Designing a minibinder for an Acinetobacter LprI-like protein

This site mixes exposed hydrophobic side chains with charged ones, many of them acidic. The chemical problem is to cover the oily patches while compensating nearby charges for the water they lose.

The target is the lysozyme inhibitor LprI-like N-terminal domain-containing protein from Acinetobacter: MTAINKLLVLGFCSLLLMNTTHADKVRCTNPNGTTFNEISTCLYEDYQYYDKQLNVVYKKKLSSLSSYKKNKLKQSELKWIKTRDRECNALVDELNYGKESHFAATECKTDMTKERIEFIKNYK

The starting design is a 63-residue minibinder: PTEAERGDFLYRMGRRLFRKAIARANGEDPFDVDADAELSPEEREEFLPFLEKFLANFLGYPQ

Folding the sequences together gives this model.
Amino acid sequence: MTAINKLLVLGFCSLLLMNTTHADKVRCTNPNGTTFNEISTCLYEDYQYYDKQLNVVYKKKLSSLSSYKKNKLKQSELKWIKTRDRECNALVDELNYGKESHFAATECKTDMTKERIEFIKNYK
Amino acid sequence: PTEAERGDFLYRMGRRLFRKAIARANGEDPFDVDADAELSPEEREEFLPFLEKFLANFLGYPQ
């Protein structure tokens, strides 16, 4: 019988290990961290990801609109940004809920930004 | 807010963060999961140590 079959099995296991090290596009550095800085970093990077996607979708939509619709969407976006920031920042209450209330505010902004991406995609 | 309301806020925040951490570890989008879903018994066993560390970091320990 052949030693070649044993070598093939061993080589296959090595390839699986390499695949697992490259499979994950983690958007934050320490996804399992429980400190303020670790959680903040992860939530902020999630927010930045969707904010960048919103900007891409927004610019693409503007390029396809008439001048009238373009100006309407610009005004709507400026008002929406103010609304997002006002409503989500109202969740911050360090005195009563601690620094964790900042996490809720960042989550709020990310959720609203995901919804806005869909609104922009479907605009007229 | 009452002490009960503050405790509920922290518990729910911890649960959301825990589910997002699981999603990230699985290569999933932490904002596509139902972060408010009830925990299975198996998830609860992992959640309680996470919650303990989270609370220790954020209650501003009575110092």

All structures and binding effects here are computed rather than measured. Each variant is made from, and compared with, the working design, meaning the best so far. Residues belong to the binder unless marked as the target's.

1. Q: Does Phe31Val with Arg44Met do anything to binding?

A: Yes, it strengthens predicted binding, and both mutations are kept. In the loop, Phe31 lies against target Leu43, Asp46, Glu107, Thr110 and Asp111. The smaller valine meets target Asp46, Tyr50 and Thr110, and Asp29 switches its salt bridge from target Arg27 to target Lys114. Removing a ring from among carboxylates may help, although Met44, with no lasting target contact on helix 2, could also contribute.

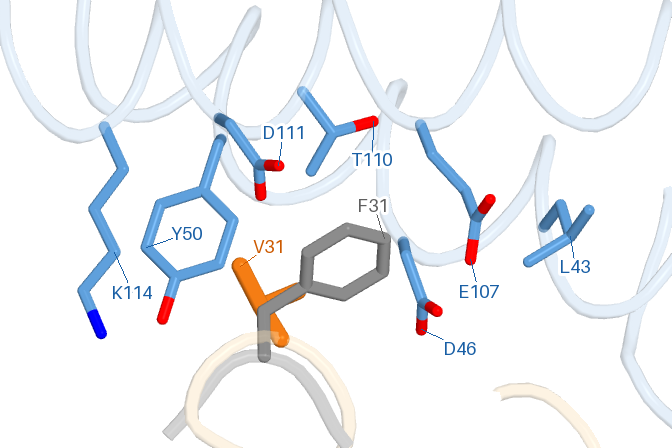
Phe31Val near target Asp46, Tyr50 and Thr110, with the old side chain gray, the new one orange and target residues blue. Each close-up shows one of several predicted models, with close polar atoms joined by dashes; the text follows the consensus of the predictions, so the two can differ.

2. Q: Should Leu10Tyr with Arg24Val be considered a downgrade?

A: Yes, a large predicted downgrade, with no reliable placement on the target. On helix 1 of the working design, Leu10 touches target Glu100, while Arg24 rests on target Pro31 and pairs with target Asp46. Valine cannot make that salt bridge, and tyrosine may crowd its site.

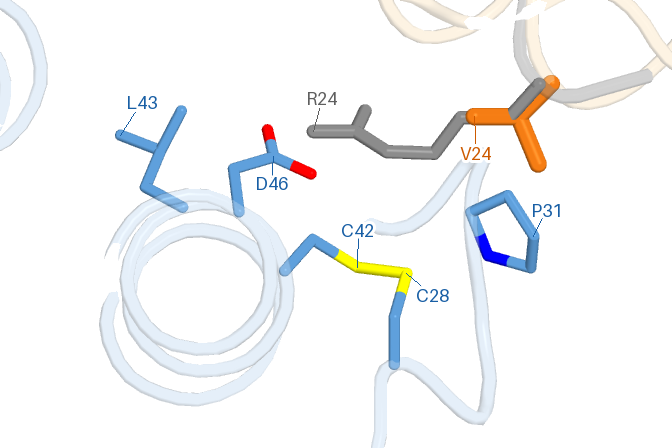
Arg24Val overlaid on the working design's pose, near target Pro31 and Asp46.

3. Q: Is Arg24His with Lys53Arg bad news for binding?

A: Yes, predicted binding suffers greatly, and no dependable complex emerges. Histidine, shorter and mostly uncharged, is probably a poor partner for target Asp46. Lys53 on helix 2 touches target Thr34, and its replacement may matter too.

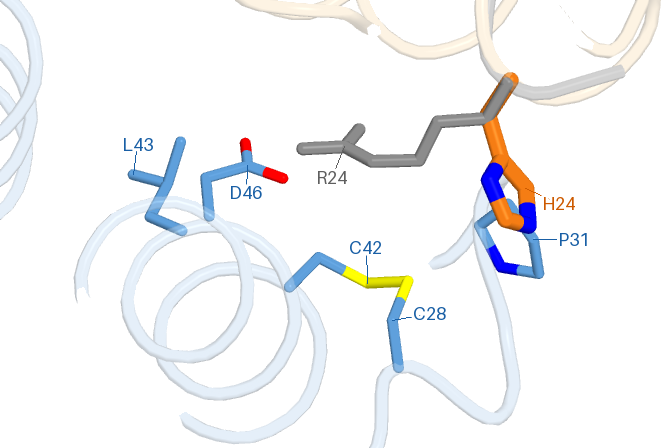
Arg24His overlaid on the working design's pose, near target Pro31 and Asp46.

4. Q: Is the Leu10Met, Arg24Ile variant predicted to be the better binder?

A: No, it is predicted far worse, and its position on the target is uncertain. Methionine is a mild substitute for leucine, so suspicion falls on isoleucine, which offers target Asp46 no charge.

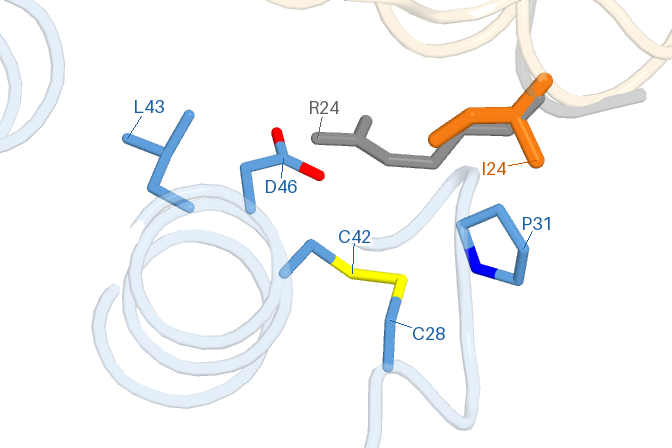
Arg24Ile overlaid on the working design's pose, near target Pro31 and Asp46.

5. Q: What would you anticipate from Phe9His with Ala21Thr?

A: A steep decline in predicted binding, without a trustworthy pose. On helix 1, Phe9 lies against target Tyr97, and Ala21 grazes target Pro31 and Asn32. Histidine is less hydrophobic than phenylalanine, and threonine suits helices less than alanine, so either could be responsible.

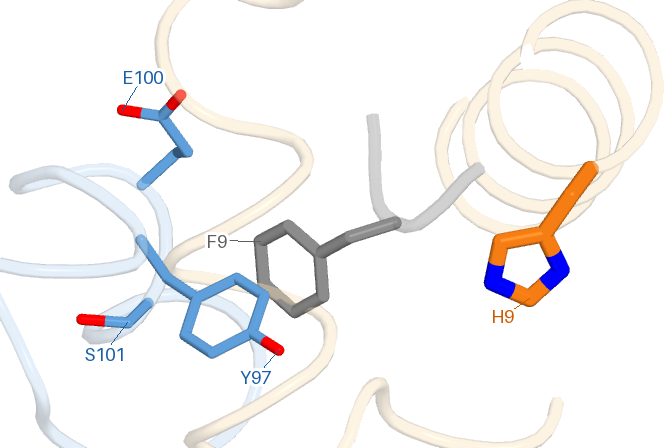
Phe9His overlaid on the working design's pose, near target Tyr97.

6. Q: Do Arg6Glu, Leu17Gln and Phe58Asn together do anything to binding?

A: Not really, the prediction is neutral and the working design stands. On helix 1, Glu6 only brushes target Tyr97, where arginine packs, and Gln17 trades target Leu43 for a hydrogen bond to target Glu107. On helix 2, Asn58 gives up the ring's packing against target Phe36, Ile39 and Phe103 but hydrogen bonds to the backbone of target Thr34 and Phe36. The polar gains may offset the lost packing.

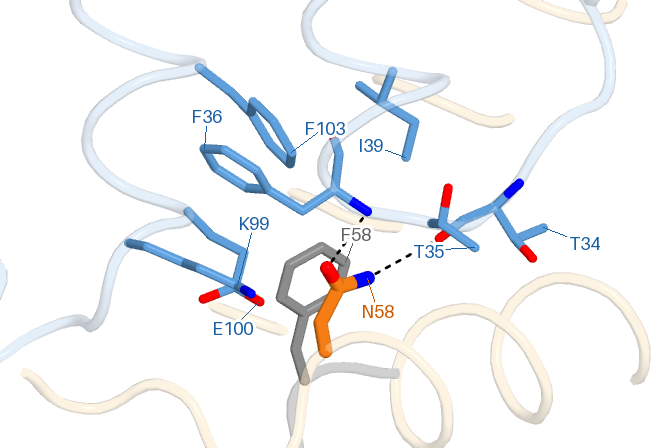
Phe58Asn near target Thr34, Phe36, Ile39 and Phe103.

7. Q: Should the Phe9Gln, Leu10Phe, Leu17Ala variant count as a downgrade?

A: Yes, a predicted downgrade. Positions 9 and 10 still touch target Tyr97 and Glu100, respectively. However, Leu17 covers target Ile39 and Leu43, whereas alanine scarcely reaches the former, probably leaving this hydrophobic patch underfilled.

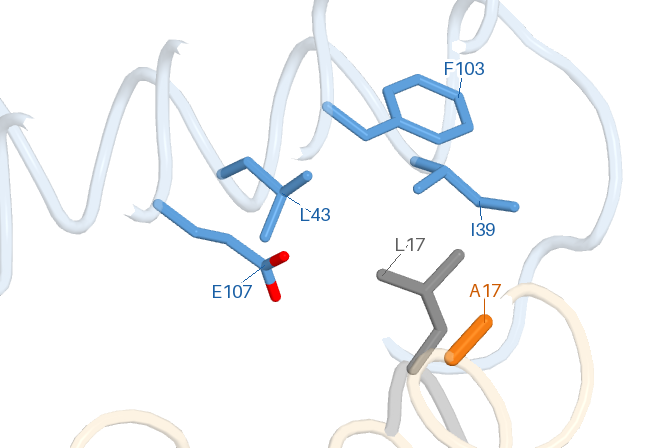
Leu17Ala near target Ile39 and Leu43.

8. Q: Is Asp32Glu with Phe50Tyr bad news for binding?

A: No, good news: predicted binding rises, and both are kept. In the loop, the longer Glu32 retains the salt bridge to target Lys114 and now also packs against it. On helix 2, Tyr50 touches target Thr34 as phenylalanine does. Glutamate's reach is a plausible cause, but the two mutations are not separated.

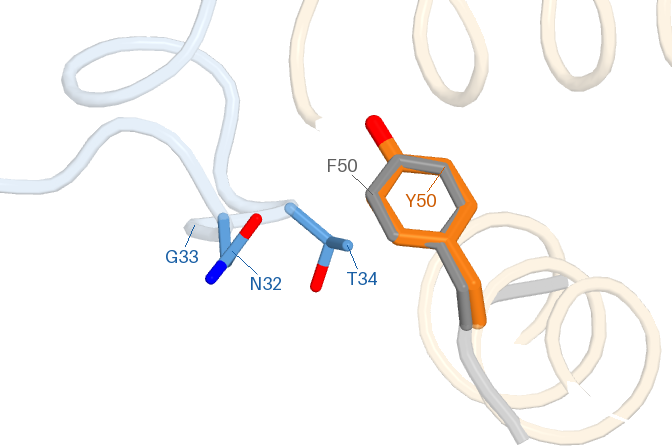
Phe50Tyr near target Asn32, Gly33 and Thr34.

9. Q: Is the Arg24Tyr, Glu32Val, Phe58Asn variant predicted to bind better?

A: No, it is predicted far worse. Tyr24 offers target Asp46 a hydrogen bond in place of a salt bridge, Val32 cannot pair with target Lys114, and Asn58 leaves target Phe36, Ile39 and Phe103. Since Asn58 is tolerated in variant 6, the lost charge pairs seem likelier causes.

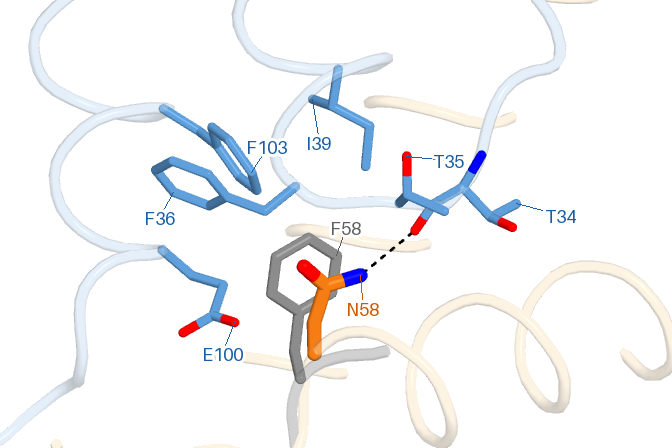
Phe58Asn near target Thr34, Phe36 and Glu100, with the old binder overlaid on the new pose.

10. Q: If you tried Leu10His, Arg24Leu and Tyr50Leu, what would you expect?

A: A large predicted decline, with no settled binding arrangement. Leucine at 24 cannot pair with target Asp46, which again may be costly. The other mutations alter side chains touching target Glu100 and Thr34 and could add to the loss.

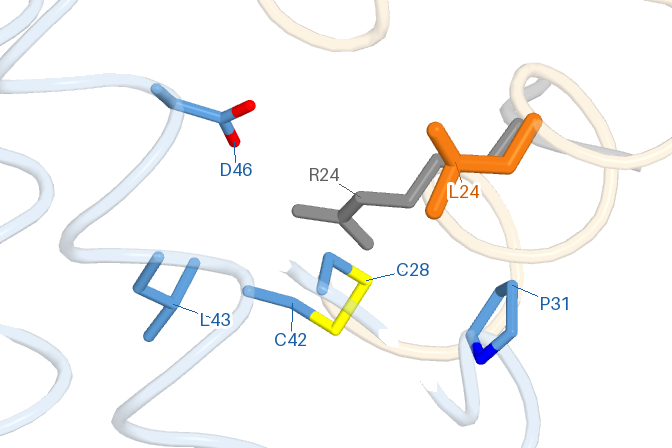
Arg24Leu overlaid on the working design's pose, near target Pro31, Cys42 and Asp46.

11. Q: Do Phe9Tyr, Phe54Ala and Asn57Asp change binding at all?

A: Not really, they are predicted neutral and are not kept. Tyr9 holds target Tyr97 but loses target Glu100 and Ser101. On helix 2, Ala54 no longer reaches target Ile39, while Asp57 keeps a hydrogen bond to target Thr34, though not the one to its backbone. The ring at 54 appears dispensable here.

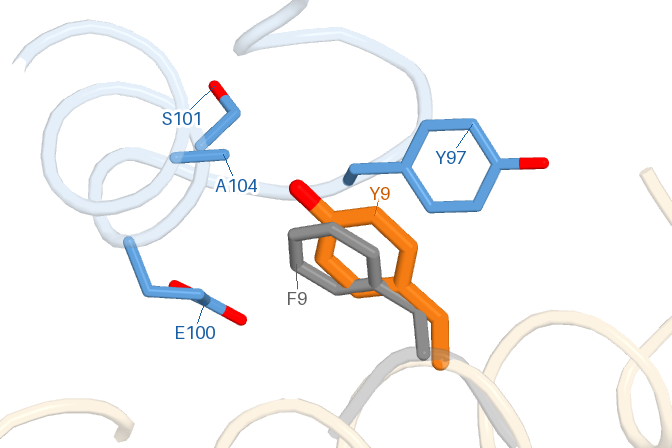
Phe9Tyr near target Tyr97, Glu100 and Ser101.

12. Q: Is Asn57His with Phe58Arg a step down from the working design?

A: No, it is predicted to be a lateral move, and neither is kept. His57 still hydrogen bonds to target Thr34. Arg58 abandons the hydrophobic cluster but bonds to that threonine's backbone and forms a salt bridge with target Glu100, apparently a fair exchange.

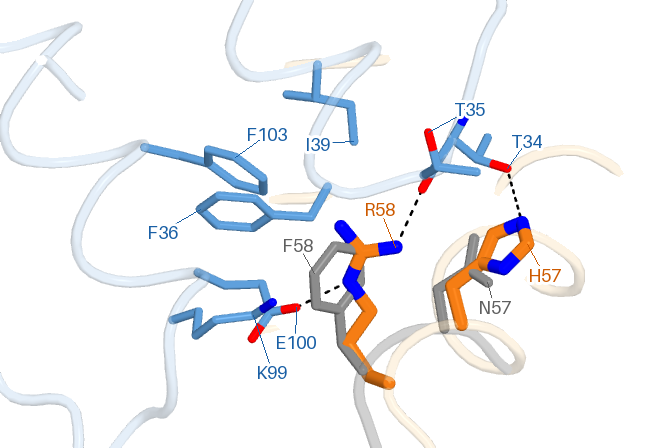
Phe58Arg and Asn57His near target Thr34, Phe36 and Glu100.

13. Q: Does Phe54Leu with Tyr61Phe spell trouble for binding?

A: No, the prediction is neutral, so the working design stays. Leu54 keeps target Thr34 and loses target Ile39, again suggesting that this ring is optional. Loop position 61 makes no lasting target contact with either side chain.

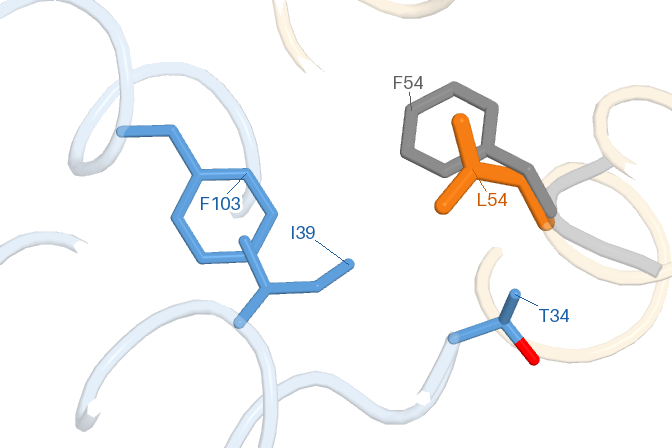
Phe54Leu near target Thr34 and Ile39.

14. Q: Is the Phe9Tyr, Tyr50Lys, Tyr61Glu variant predicted to be the better binder?

A: No, it is predicted worse. Lys50 only skims the target loop at Asn32 and Thr34, and Phe54 also loses target Thr34. Tyr9 keeps target Tyr97, and Glu61 stays out of regular contact. Losing the ring at 50 is a reasonable suspect, though added negative charge near an acidic target may count too.

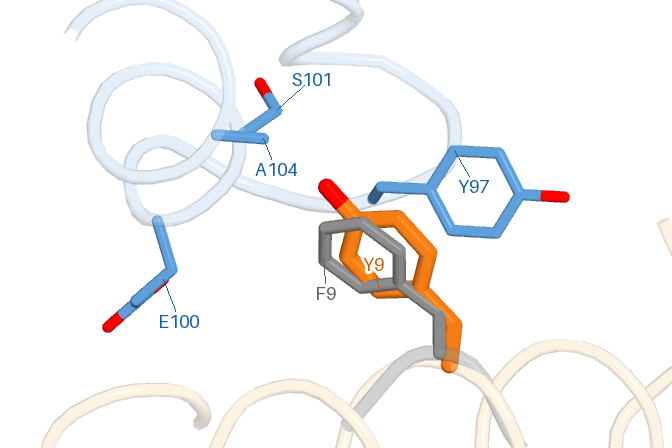
Phe9Tyr near target Tyr97, Glu100 and Ala104.

15. Q: What outcome would you anticipate for Arg16Glu with Phe54Ile?

A: A sharp drop in predicted binding, with no credible placement. Arg16 on helix 1 forms a salt bridge with target Glu107, which glutamate would probably repel. Position 54 tolerates alanine and leucine in other variants, making the charge reversal the likelier cause.

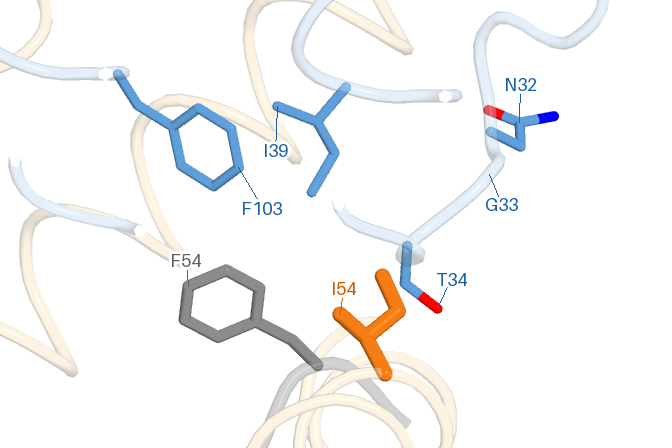
Phe54Ile overlaid on the working design's pose, near target Thr34 and Ile39.

16. Q: Does Arg16Tyr with Lys20Asn have any effect on binding?

A: Yes, it greatly weakens predicted binding and leaves the pose unresolved. Arg16 and Lys20, a helical turn apart, both pair with target Glu107. Neutral replacements presumably leave that carboxylate poorly compensated.

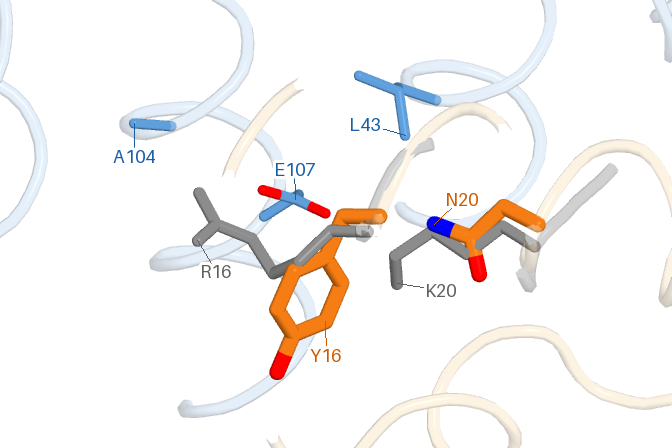
Arg16Tyr and Lys20Asn overlaid on the working design's pose, near target Leu43 and Glu107.

17. Q: Should the Gly7Leu, Phe9Tyr, Gly14Ala variant be considered a downgrade?

A: No, a predicted upgrade, and all three are kept. The contacts do not readily explain it: positions 7 and 14 have no persistent target partner before or after, and Tyr9, still on target Tyr97, also occurs in neutral and worse variants. Replacing flexible glycines may stabilize helix 1.

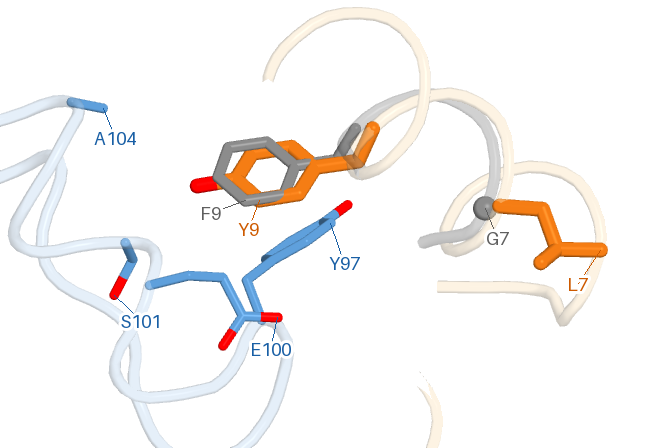
Phe9Tyr and Gly7Leu, shown with target Tyr97, Glu100 and Ser101.

18. Q: Is Met13Lys with Lys53Ala bad news for binding?

A: No, the predicted effect is neutral, and neither is kept. Met13 on helix 1 lies against target Glu100 and Phe103, whereas lysine makes only glancing contacts. Leu17 picks up target Phe103, perhaps compensating, and Ala53 still touches target Thr34.

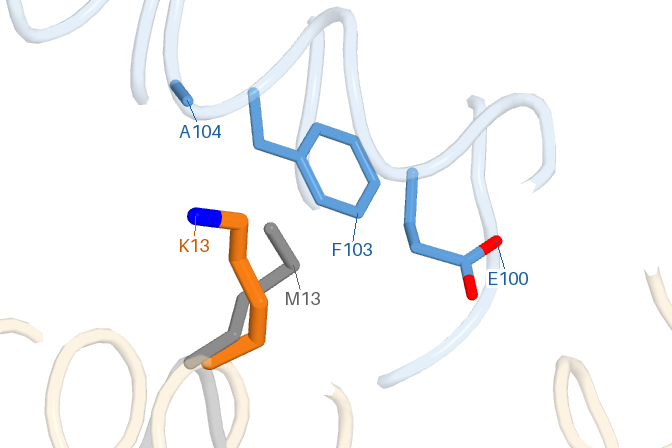
Met13Lys near target Glu100, Phe103 and Ala104.

19. Q: Is the Arg24Trp, Val31Leu variant predicted to bind better?

A: No, it is predicted far worse. Tryptophan packs against target Cys28, Pro31 and Cys42 but forfeits the salt bridge to target Asp46. Leu31 also leaves that aspartate, and the binder shifts. The added bulk seems unable to replace the charge pair.

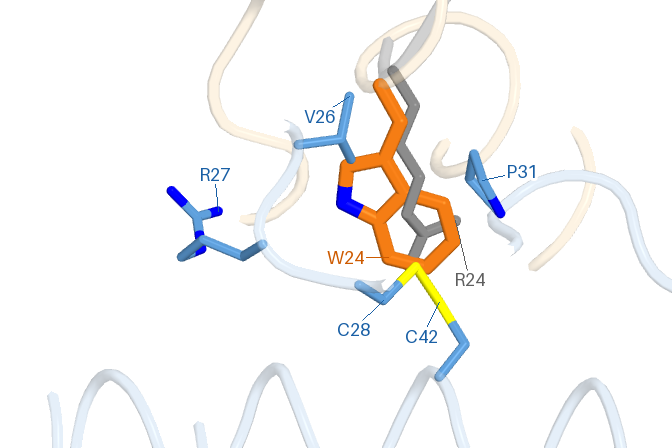
Arg24Trp near target Cys28, Pro31 and Cys42, with the old binder overlaid on the new pose.

The best design overall is variant 17, predicted to bind far better than the start, with a confidently modelled interface. It carries Gly7Leu, Phe9Tyr, Gly14Ala, Phe31Val, Asp32Glu, Arg44Met and Phe50Tyr.

Its sequence is: PTEAERLDYLYRMARRLFRKAIARANGEDPVEVDADAELSPEEMEEFLPYLEKFLANFLGYPQ

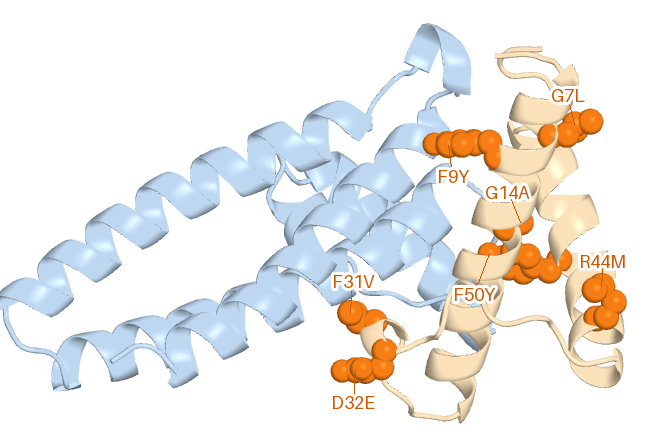
The whole final complex, with the target pale blue, the binder pale orange and side chains that differ from the start as orange spheres.

Against this target, the predictions chiefly favor positive side chains along helix 1: Arg24 for target Asp46, and Arg16 and Lys20 for target Glu107. Every variant replacing any of them fares far worse, although each carries more than one mutation. In the loop, they favor a compact Val31 beside an acidic residue at 32 that reaches target Lys114.

The favored packing puts phenylalanine or tyrosine at 9 against target Tyr97, an aromatic ring at 50 against target Thr34, and a side chain at 17 long enough to meet target Ile39. Helix-forming residues at 7 and 14 may support this surface. Positions 13, 53, 54, 57 and 58 accept some substitutions, with new polar bonds apparently able to replace the packing at 58. The predictions argue against neutralizing or reversing the paired charges at 16, 20, 24 and 32, trimming 17 to alanine, or relying on hydrophobic bulk at 24.